# Shaping a minibinder against ribosomal protein uL1

The target is uL1, an archaeal protein of the large ribosomal subunit. The sequence used here may cover just one domain.

Target sequence: MPVDKKELEPFIKEALTKAKKRNFLESVDLAINFKGLDMKKPENRIEADLTLPKQVRRSPKICVIATGDLAVTAKEAGVNLVLGKADLEKFGVNKKEARKVANENDFFIAQADLMPLVGKFLGPSIAPKGKMPKPGTGIVTPGVNINQIIEKLNKIVRINMKKDPIIHVKIGDRDMKEEDLAENAAAVINFVEGKLERGKQNIRSVFIKTTMGEPVKIDIGGSKK

The site combines a proline-rich helical stretch, from A112 to P128, with the loop that follows, from M132 to T141. Beside them lie the segment from K40 to E47 and the more distant K163 in the sequence.

The binder has 91 residues and three helices, and at the outset it cannot be placed on the target with any confidence.

Starting binder: HRRRERRYRILLKVLLESKEYILSLAKKFRKSSKGSSESKELAETLISLSRSFKDFVEYLIAQSDDKKENKKLRKDKKEVLEIRKEAIKRQ

A model of the two together, with the target as the first chain:
Amino acid sequence: MPVDKKELEPFIKEALTKAKKRNFLESVDLAINFKGLDMKKPENRIEADLTLPKQVRRSPKICVIATGDLAVTAKEAGVNLVLGKADLEKFGVNKKEARKVANENDFFIAQADLMPLVGKFLGPSIAPKGKMPKPGTGIVTPGVNINQIIEKLNKIVRINMKKDPIIHVKIGDRDMKEEDLAENAAAVINFVEGKLERGKQNIRSVFIKTTMGEPVKIDIGGSKK
Amino acid sequence: HRRRERRYRILLKVLLESKEYILSLAKKFRKSSKGSSESKELAETLISLSRSFKDFVEYLIAQSDDKKENKKLRKDKKEVLEIRKEAIKRQ
């Protein structure tokens, strides 16, 4: 049976209660450890973007790679960084700057005809982080409404399980309602469960915590129907 | 109508260019010394790019009823996923 948000709310409340007051708004994160998976098999690796039912972030740092009218529109929308063709080509000789851009931006939106250059010059820095622009959300053509794309990105999380059988996912921040955090957590757990051959039997443990808080183990019952 | 078709054709061109780049990286990966830092970086990049390619193909298949083009897209997807499988196995 799917995990219900009501089952998760007490654990989320505990995690928020255990968290010390900080000078910054802490994220709330979900960690899932797995068992019985051969990570050399491609089908056991999960690399996906998942749209959550509630907003996860408030002000994503977005880098837009564009020329012409789209570059102007992106600047008017107030994105974190706008890069053109010449900027991308400079990363060929300045890989440290490419890594800086990769670290300073959460999402990358690219004009379609610039994607080969993005792959070549930014790919080594952003692809391993799961930040390559994707069709439908990050690869765009002229005339796109950039503000609608930004709104979509507020609900998207990256789910990556690669060499190690573990997933770490942001599900929101500590100012969010516990029920909204629980709804997001349930969505992640149910999504991952549906991707795995044995479902819940492949899950070893689930933890929730704020950025610097103590983790709380979530009891989802590995044998539940 | 014409705007949607133009967009689809632009995205098909981007996909083709992405495949060519992935194939070139695969050649470099196969020539690299097993266990080297270069080989590990190439494998990680190939795994990530081939996943992006798969998602891109699936997106384009959903955008069109063109059975001939969709068959070609599925063939391209299969080819790139074999490269992904190779890169994962050698990690």
């Amino acid at each position: 049976m799917p995990v219900d948000k009501k089952e998760l709310e007490p654990f989320i409340k505990e995690a928020l209660t255990k968290a010390k007051k900080r000078n910054f708004l802490e994220s709330v994160d979900l960690a899932i450890n797995f068992k019985g998976l051969d990570m050399k098999k491609p089908e056991n690796r999960i690399e996906a973007d998942l749209t959550l039912p509630k907003q996860v972030r408030r002000s994503p740092k977005i880098c837009v790679i564009a020329t012409g009218d789209l570059a102007v529109t992106a600047k008017e929308a107030g994105v974190n960084l706008v890069l053109g063709k010449a900027d991308l080509e400079k990363f060929g000789v300045n890989k440290k700057e490419a890594r800086k851009v990769a670290n300073e931006n959460d999402f990358f939106i690219a004009q379609a005809d610039l994607m080969p250059l993005v792959g070549k010059f930014l790919g080594p820095s952003i692809a391993p982080k799961g930040k390559m622009p994707k069709p439908g959300t990050g690869i765009v053509t002229p005339g796109v409404n950039i503000n609608q794309i930004i709104e979509k990105l507020n609900k998207i999380v990256r789910i990556n399980m690669k060499k190690d059988p573990i997933i770490h996912v942001k599900i929101g921040d500590r100012d969010m309602k516990e029920e909204d955090l629980a709804e997001n957590a349930a969505a992640v757990i149910n999504f991952v469960e549906g991707k795995l051959e044995r479902g819940k039997q492949n899950i070893r443990s689930v933890f929730i915590k704020t950025t610097m808080g103590e983790p709380v183990k979530i009891d989802i019952g590995g044998s539940k129907k | 109508h014409r705007r949607r078709e133009r967009r689809y054709r632009i995205l098909l061109k981007v996909l083709l260019e992405s495949k060519e780049y992935i194939l070139s990286l695969a050649k470099k990966f196969r020539k690299s010394s097993k266990g080297s830092s270069e080989s590990k970086e190439l494998a990680e990049t190939l795994i990530s790019l081939s996943r992006s390619f798969k998602d891109f193909v699936e997106y384009l298949i959903a955008q069109s009823d063109d059975k001939k083009e969709n068959k070609k897209l599925r063939k391209d997807k299969k080819e790139v996923l074999e490269i992904r499988k190779e890169a994962i196995k050698r990690q």

Every structure and binding effect here is a computed prediction, and any of them may be mistaken. Each candidate is built from, and compared with, the best design so far, called the baseline. Edited positions always belong to the binder, and the residues they touch belong to the target.

## The hydrophobic patches at I139 and M132

The first candidate is L11Y+K85N, in helices 1 and 3. Without a reliable starting pose, neither old residue has contacts to describe. There is reason to expect that the pair makes binding stronger, and it becomes the baseline. Y11 settles against target A112 and I139, while N85 meets target P42. A broad aromatic ring plausibly suits that nonpolar patch, though either edit could be responsible.

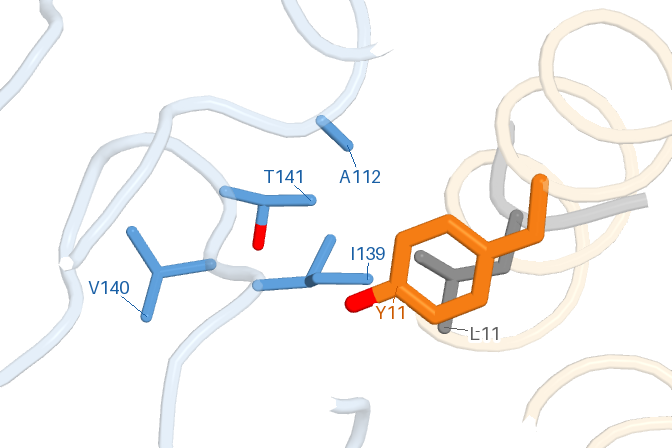
L11Y near target A112, I139, V140 and T141, with the old side chain gray, the new one orange and the target's residues blue. Only one of the repeated predictions is pictured each time, with dashes for its possible hydrogen bonds; the text follows the consensus of the predictions, so the two can differ.

I47V+F56K changes helix 2, where I47 grazes target R45 and E47, and F56 rests on target P135 and I139. The prediction is a large regression from the baseline. The binder no longer has a dependable pose. F56K is the likelier cause, since it offers a charged group to a hydrophobic surface.

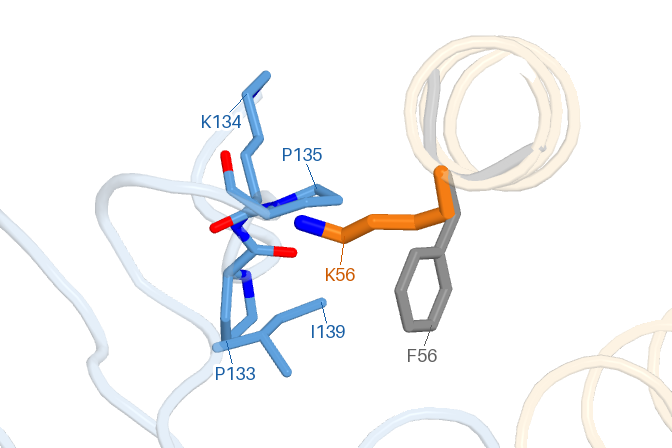
F56K laid onto the earlier design's pose, near target P133, K134, P135 and I139.

In L49K+N85A, the old leucine lies against target A127 and M132, and the asparagine against target P42. Set against the baseline, the candidate loses on predicted binding. Again the pose becomes uncertain. Alanine and methionine offer a lysine no charge partner, which may be the trouble, although N85A could contribute.

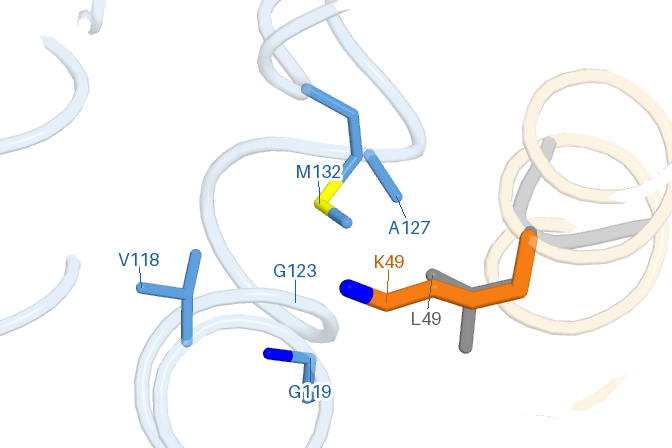
L49K laid onto the earlier design's pose, near target G123, A127 and M132.

S52N+D55E edits neighbors on helix 2, where S52 only brushes target M132 and D55 only brushes target K134. The pair seems favorable to modelled binding, and both edits are carried forward. N52 hydrogen-bonds to the backbone of target P133, and E55 lies along target K134 and forms a salt bridge with it. Each side chain is a little longer than before, apparently enough to reach a polar partner.

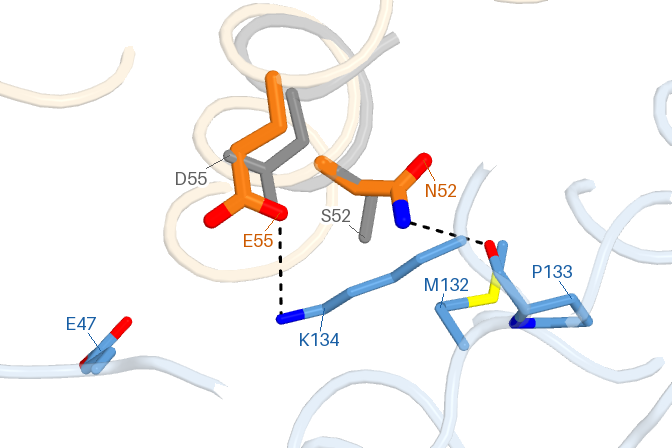
S52N+D55E near target M132, P133 and K134.

## Around P42, E47 and the proline-rich helices

E44V+I88V replaces a glutamate resting on target P128 and a helix 3 isoleucine resting on target P42 and R45. This pair is predicted to weaken the interaction. No trustworthy pose remains. Valine is shorter than either original, so one or both positions may fall short of the target.

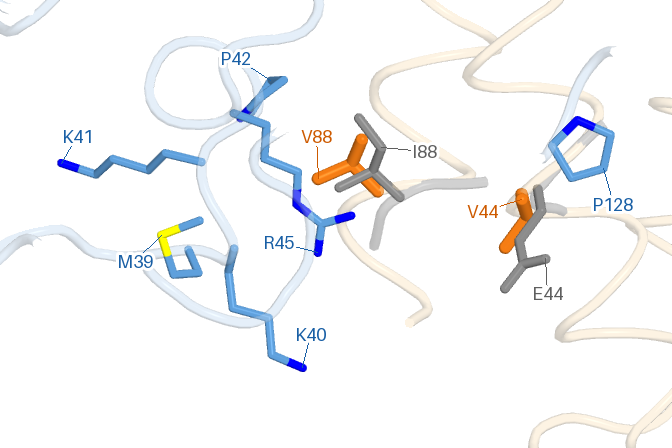
E44V+I88V near target K40, P42, R45 and P128.

L49A+I88W revisits L49, which covers target A127 and M132, and I88, which sits on target P42 and R45. Bearing these substitutions, the binder is expected to bind less strongly. A49 makes no lasting contact, and W88 touches R45 but not P42. Elsewhere, binder E44 leaves target P128, and binder R51 and Q91 lose their hydrogen bonds. Alanine is probably too small for its patch, and tryptophan may be the wrong shape for its own.

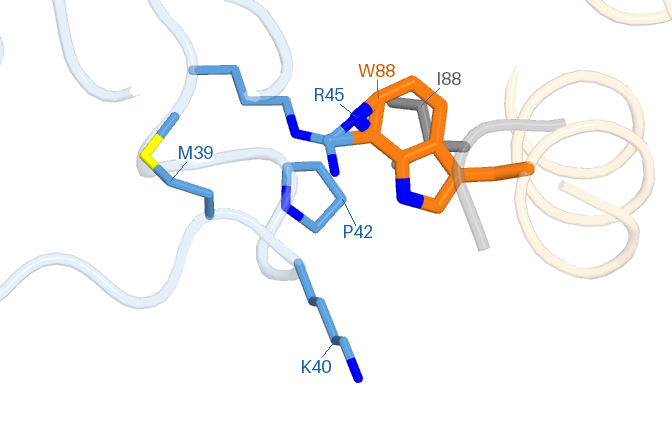
I88W near target M39, K40, P42 and R45.

V14L+T45I+R51E+Q91L ranges widely. V14 sits on target A112 and M115, and T45 skims target G123, P124, A127 and P128. R51 hydrogen-bonds to the backbone of target E47, while Q91 hydrogen-bonds to target R45 and leans on target K163.

The expectation is that these edits make binding weaker. L14 shifts to target M115 and P116, and I45 presses on P124 and P128, but E51 hardly reaches E47 and L91 loses its hold. Binder E44 also comes off P128. Placing a glutamate beside target E47 invites repulsion, one possible cause among several.

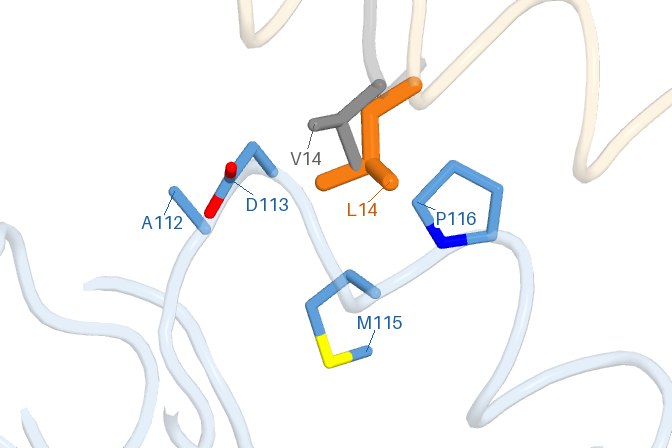
V14L near target A112, D113, M115 and P116.

Next is Y21Q+L42I+R51L+N85K. Y21 lies on target G119 and K120, L42 has no consistent contact, R51 bonds to the backbone of target E47, and N85 now only grazes target P42. The computed result is a large improvement, and this candidate becomes the baseline.

Q21 hydrogen-bonds to the backbone of target P116 while still touching G119. L51 rests against E47, the restored K85 rests against P42, and I42 stays clear of the target. A slim polar side chain may fit position 21 better than a ring, but the gain cannot be assigned to any one edit.

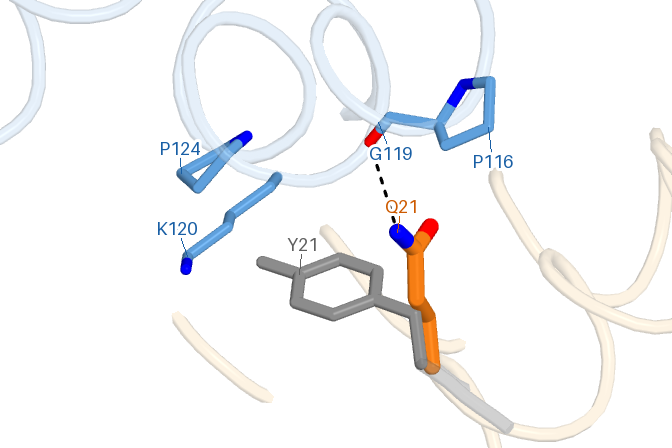
Y21Q near target P116, G119, K120 and P124.

## Helices 2 and 3 along the target's loops

E44W+N52F brings in aromatic rings. In this baseline, E44 rests on target P128 and forms a salt bridge with target K163, while N52 lightly touches target M132 and K134. The predicted advantage goes to the baseline, by a wide margin.

W44 keeps P128 but cannot form the salt bridge, and F52 reaches target M115, M132 and I139. The pose shifts, bringing binder T45 onto target P124 but pulling binder L51 off target E47. The salt bridges from binder E55 to target K134 and from binder R84 to target E47 both break. The extra bulk seems to buy local packing at the expense of the wider fit.

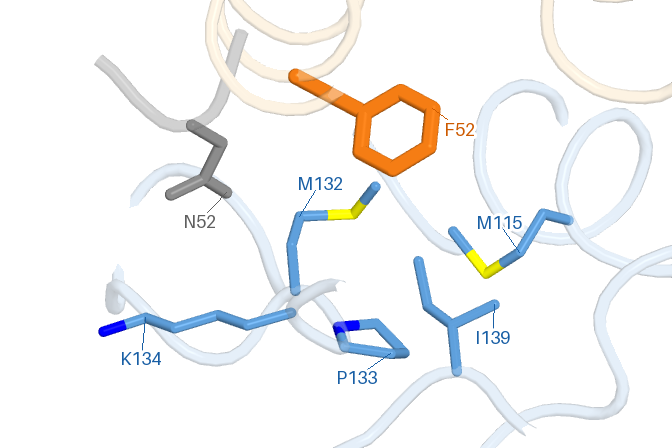
N52F near target M115, M132, P133, K134 and I139.

F56V+I88E alters F56, on target P135 and I139, and I88, on target K40, P42 and R45. The pair appears strongly unfavorable to predicted binding. V56 keeps only P135, and E88 finds no stable partner despite the nearby positive charges. Binder T45, N52 and E55 gain contacts, but L49 leaves target A127 and Q91 leaves target R45 and K163. Both edited positions probably need a substantial nonpolar side chain.

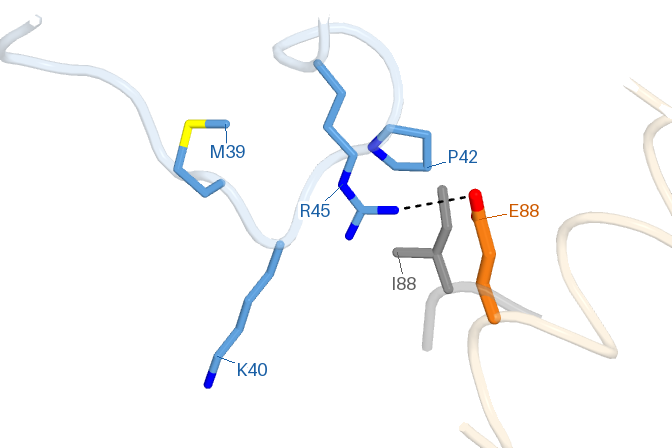
I88E near target M39, K40, P42 and R45.

In Q21Y+L49V+N52I+F56K, Q21 starts out bonded to the backbone of target P116 and touching G119. L49 covers target A127 and M132, N52 skims target M132 and K134, and F56 covers target P135 and I139. This combination is predicted to weaken the interaction severely. The binder cannot be placed reliably, as happened with the earlier F56K candidate. That points toward the lysine, though the other edits may add to the loss.

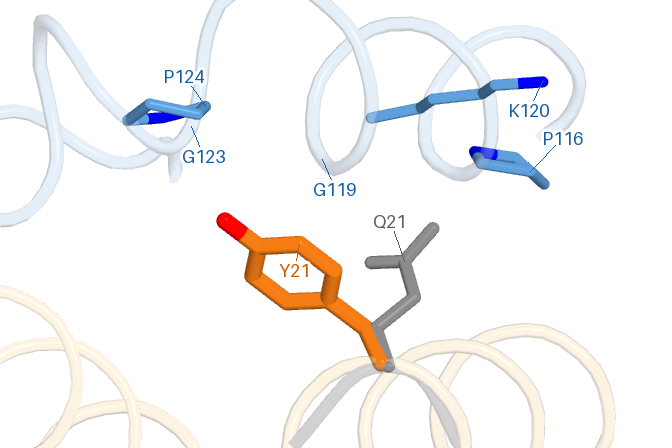
Q21Y laid onto the earlier design's pose, near target P116, G119 and K120.

## Helix 1 and the middle of helix 2

R7K changes a helix 1 arginine that just reaches target T141. With this substitution, the binder is expected to bind about as strongly as before, so the baseline stands. K7 touches T141 just as lightly. One long, positive side chain seems as good as another at this edge.

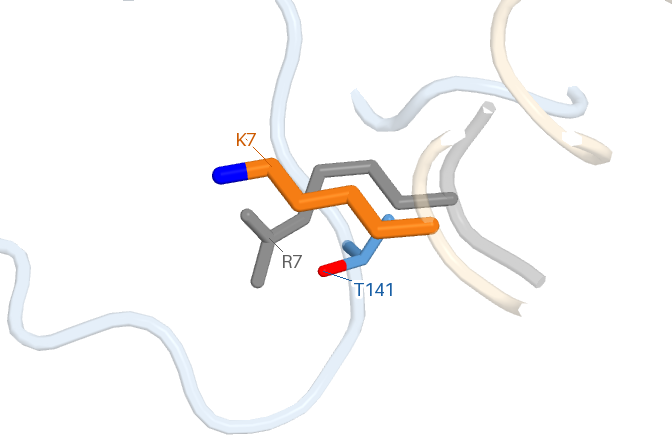
R7K near target T141.

V14M+I47Y enlarges V14, which sits on target A112 and M115, and I47, which grazes target R45 and E47. There is reason to expect much weaker binding. M14 adds target P116 to its contacts, while Y47 hydrogen-bonds to E47 and leans on it and on target K162. However, binder Y11 leaves target I139, Q21 leaves target G119, and S48 loses its bond to target A127. The larger side chains may prop the helices away from the surface.

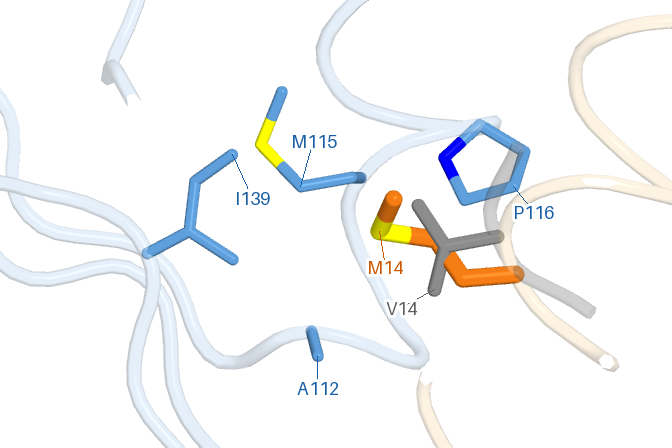
V14M near target A112, M115, P116 and I139.

S48G removes a serine side chain that rests on target A127 and hydrogen-bonds to its backbone. The model gives an improvement on the baseline, and the edit is kept. G48 hardly touches A127, but binder T45 now meets target P124, N52 meets target M132, and Q21 trades target G119 for P116. Because this edit comes alone, the gain is its own. Clearing the space probably lets helix 2 seat more snugly, which outweighs the lost bond.

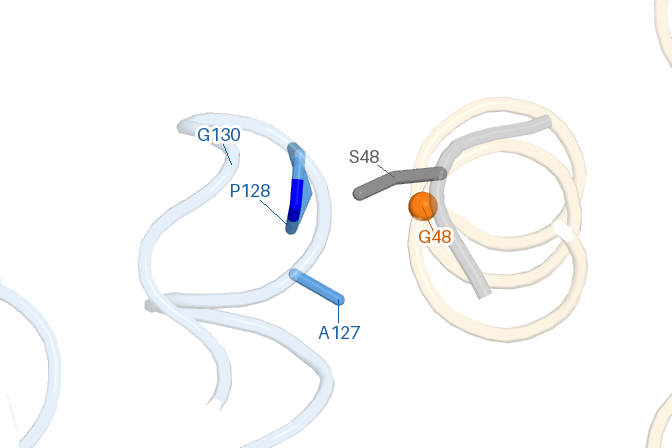
S48G near target A127, P128 and G130.

E55M+Q91L replaces E55, which lies along target K134 in a salt bridge, and Q91, which hydrogen-bonds to target R45. Predicted binding is roughly a tie, and the baseline is unchanged. M55 still lies along K134, L91 makes no persistent contact, and binder Q21 slips off target P116. Those polar links may be worth little, perhaps because water competes for them.

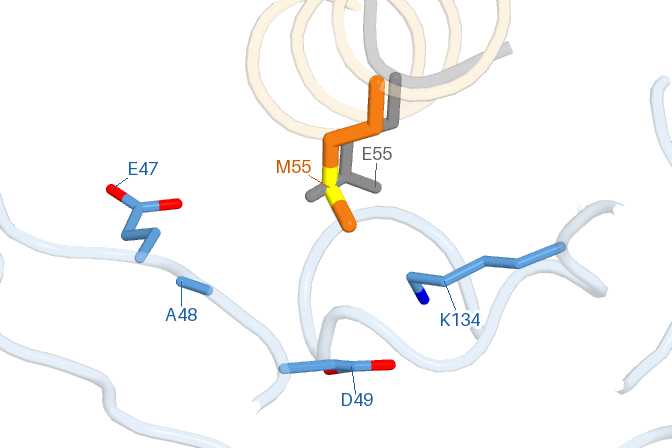
E55M near target E47, D49 and K134.

Y11F+I47L is a conservative pair. Y11 rests on target A112 and I139 and hydrogen-bonds to the I139 backbone, while I47 grazes target R45 and E47. The edits seem inconsequential for modelled binding and are not kept. F11 covers target P135 and I139, L47 brushes R45, and binder Q21 again leaves target P116. At position 11, the ring probably matters more than the hydroxyl.

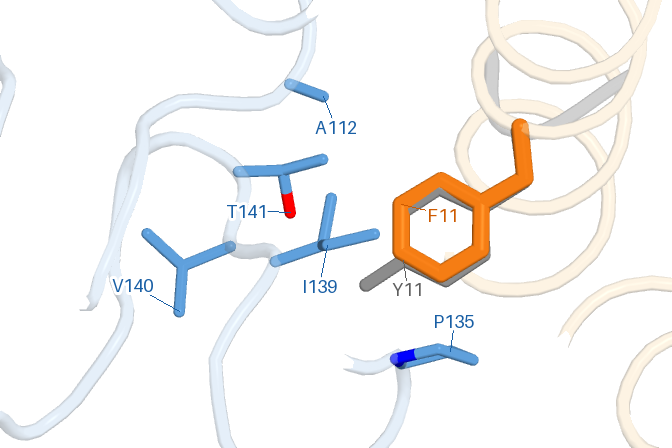
Y11F near target A112, P135, I139, V140 and T141.

V14G+E17G strips the side chains from V14, on target A112 and M115, and E17, on target P116. The pair is predicted to strengthen the interaction, and it becomes the baseline. G14 skims target A112, D113, M115 and P116, and G17 skims P116. Binder Y11 spreads onto target V140 and T141, and Q21 gains target K120. Both give up their backbone hydrogen bonds, and binder F56 leaves target P135.

Glycine usually destabilizes a helix, but here it may allow a closer approach. That would fit the losses in the candidates carrying leucine or methionine at position 14, although none changed that position alone.

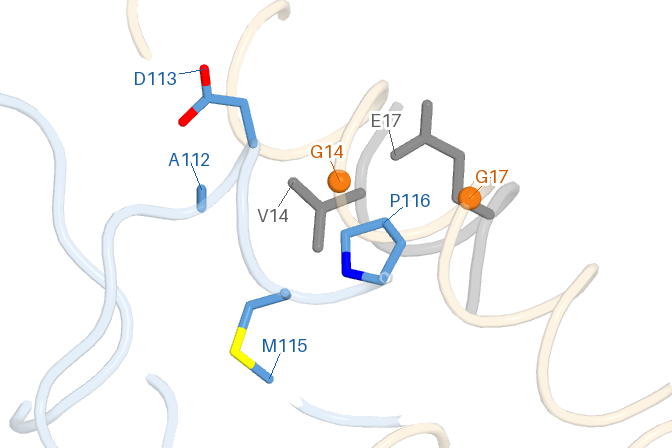
V14G+E17G near target A112, D113, M115 and P116.

In I10F+I47F+L51V+Y59L, I10 starts on target T141 and L51 on target E47. I47 grazes target R45 and E47, and Y59 covers target P135 and G136. Bearing these substitutions, the binder is expected to bind less strongly.

F10 extends to target A112, D113 and P142 as well as T141, L59 keeps the tyrosine's partners, and binder F56 regains P135. But F47 and V51 lose touch with the target, binder R84 loses its salt bridge to E47, and binder Q91 loses its bond to R45. The losses on that side probably outweigh the gains.

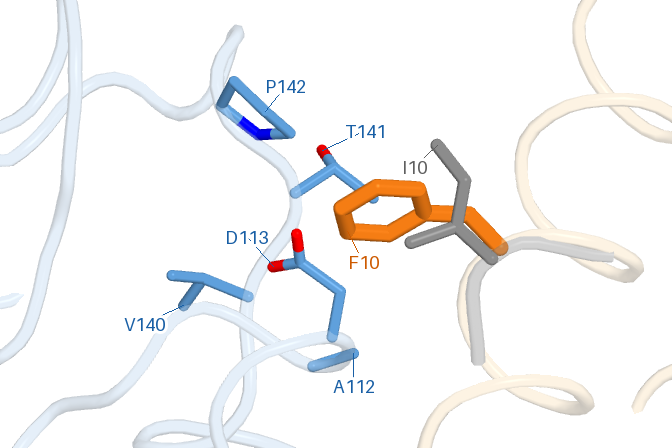
I10F near target A112, D113, T141 and P142.

## What uL1 wants from a binder

The best design overall is the baseline established by V14G+E17G. It differs from the start by L11Y+V14G+E17G+Y21Q+L42I+S48G+R51L+S52N+D55E, with position 85 back at lysine. Its modelled interface is confident, and it is predicted to bind far better than the starting design.

Final binder: HRRRERRYRIYLKGLLGSKEQILSLAKKFRKSSKGSSESKEIAETLIGLSLNFKEFVEYLIAQSDDKKENKKLRKDKKEVLEIRKEAIKRQ

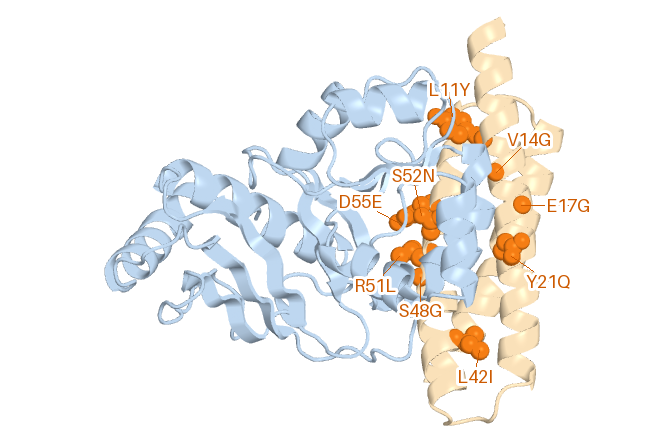
The whole final complex, with the target pale blue, the binder pale orange and the side chains that differ from the start shown as orange spheres.

The predictions favor a set of nonpolar anchors on the binder. These are an aromatic ring at 11 and phenylalanine at 56 around target I139, leucine at 49 on target A127 and M132, and isoleucine at 88 on target K40, P42 and R45. Every candidate that changes 49, 56 or 88 fares worse, though always alongside other edits.

Between the anchors, they favor leaving room. Glycine suits binder position 48, opposite target A127, and the glycine pair at 14 and 17 suits the helix around target P116.

Around the edges, the favored binder has Q21 on target P116 and K120, L51 on target E47, and N52 bonded to the backbone of target P133. Its E44 and R84 form salt bridges with target K163 and E47. Binder positions 7, 55 and 91 look more forgiving.

The predictions argue against charged or smaller side chains at the nonpolar anchors, and against added bulk at binder positions 14, 44, 47 and 88 or a ring at 52. A new contact appears worthwhile only when the rest of the binder stays seated.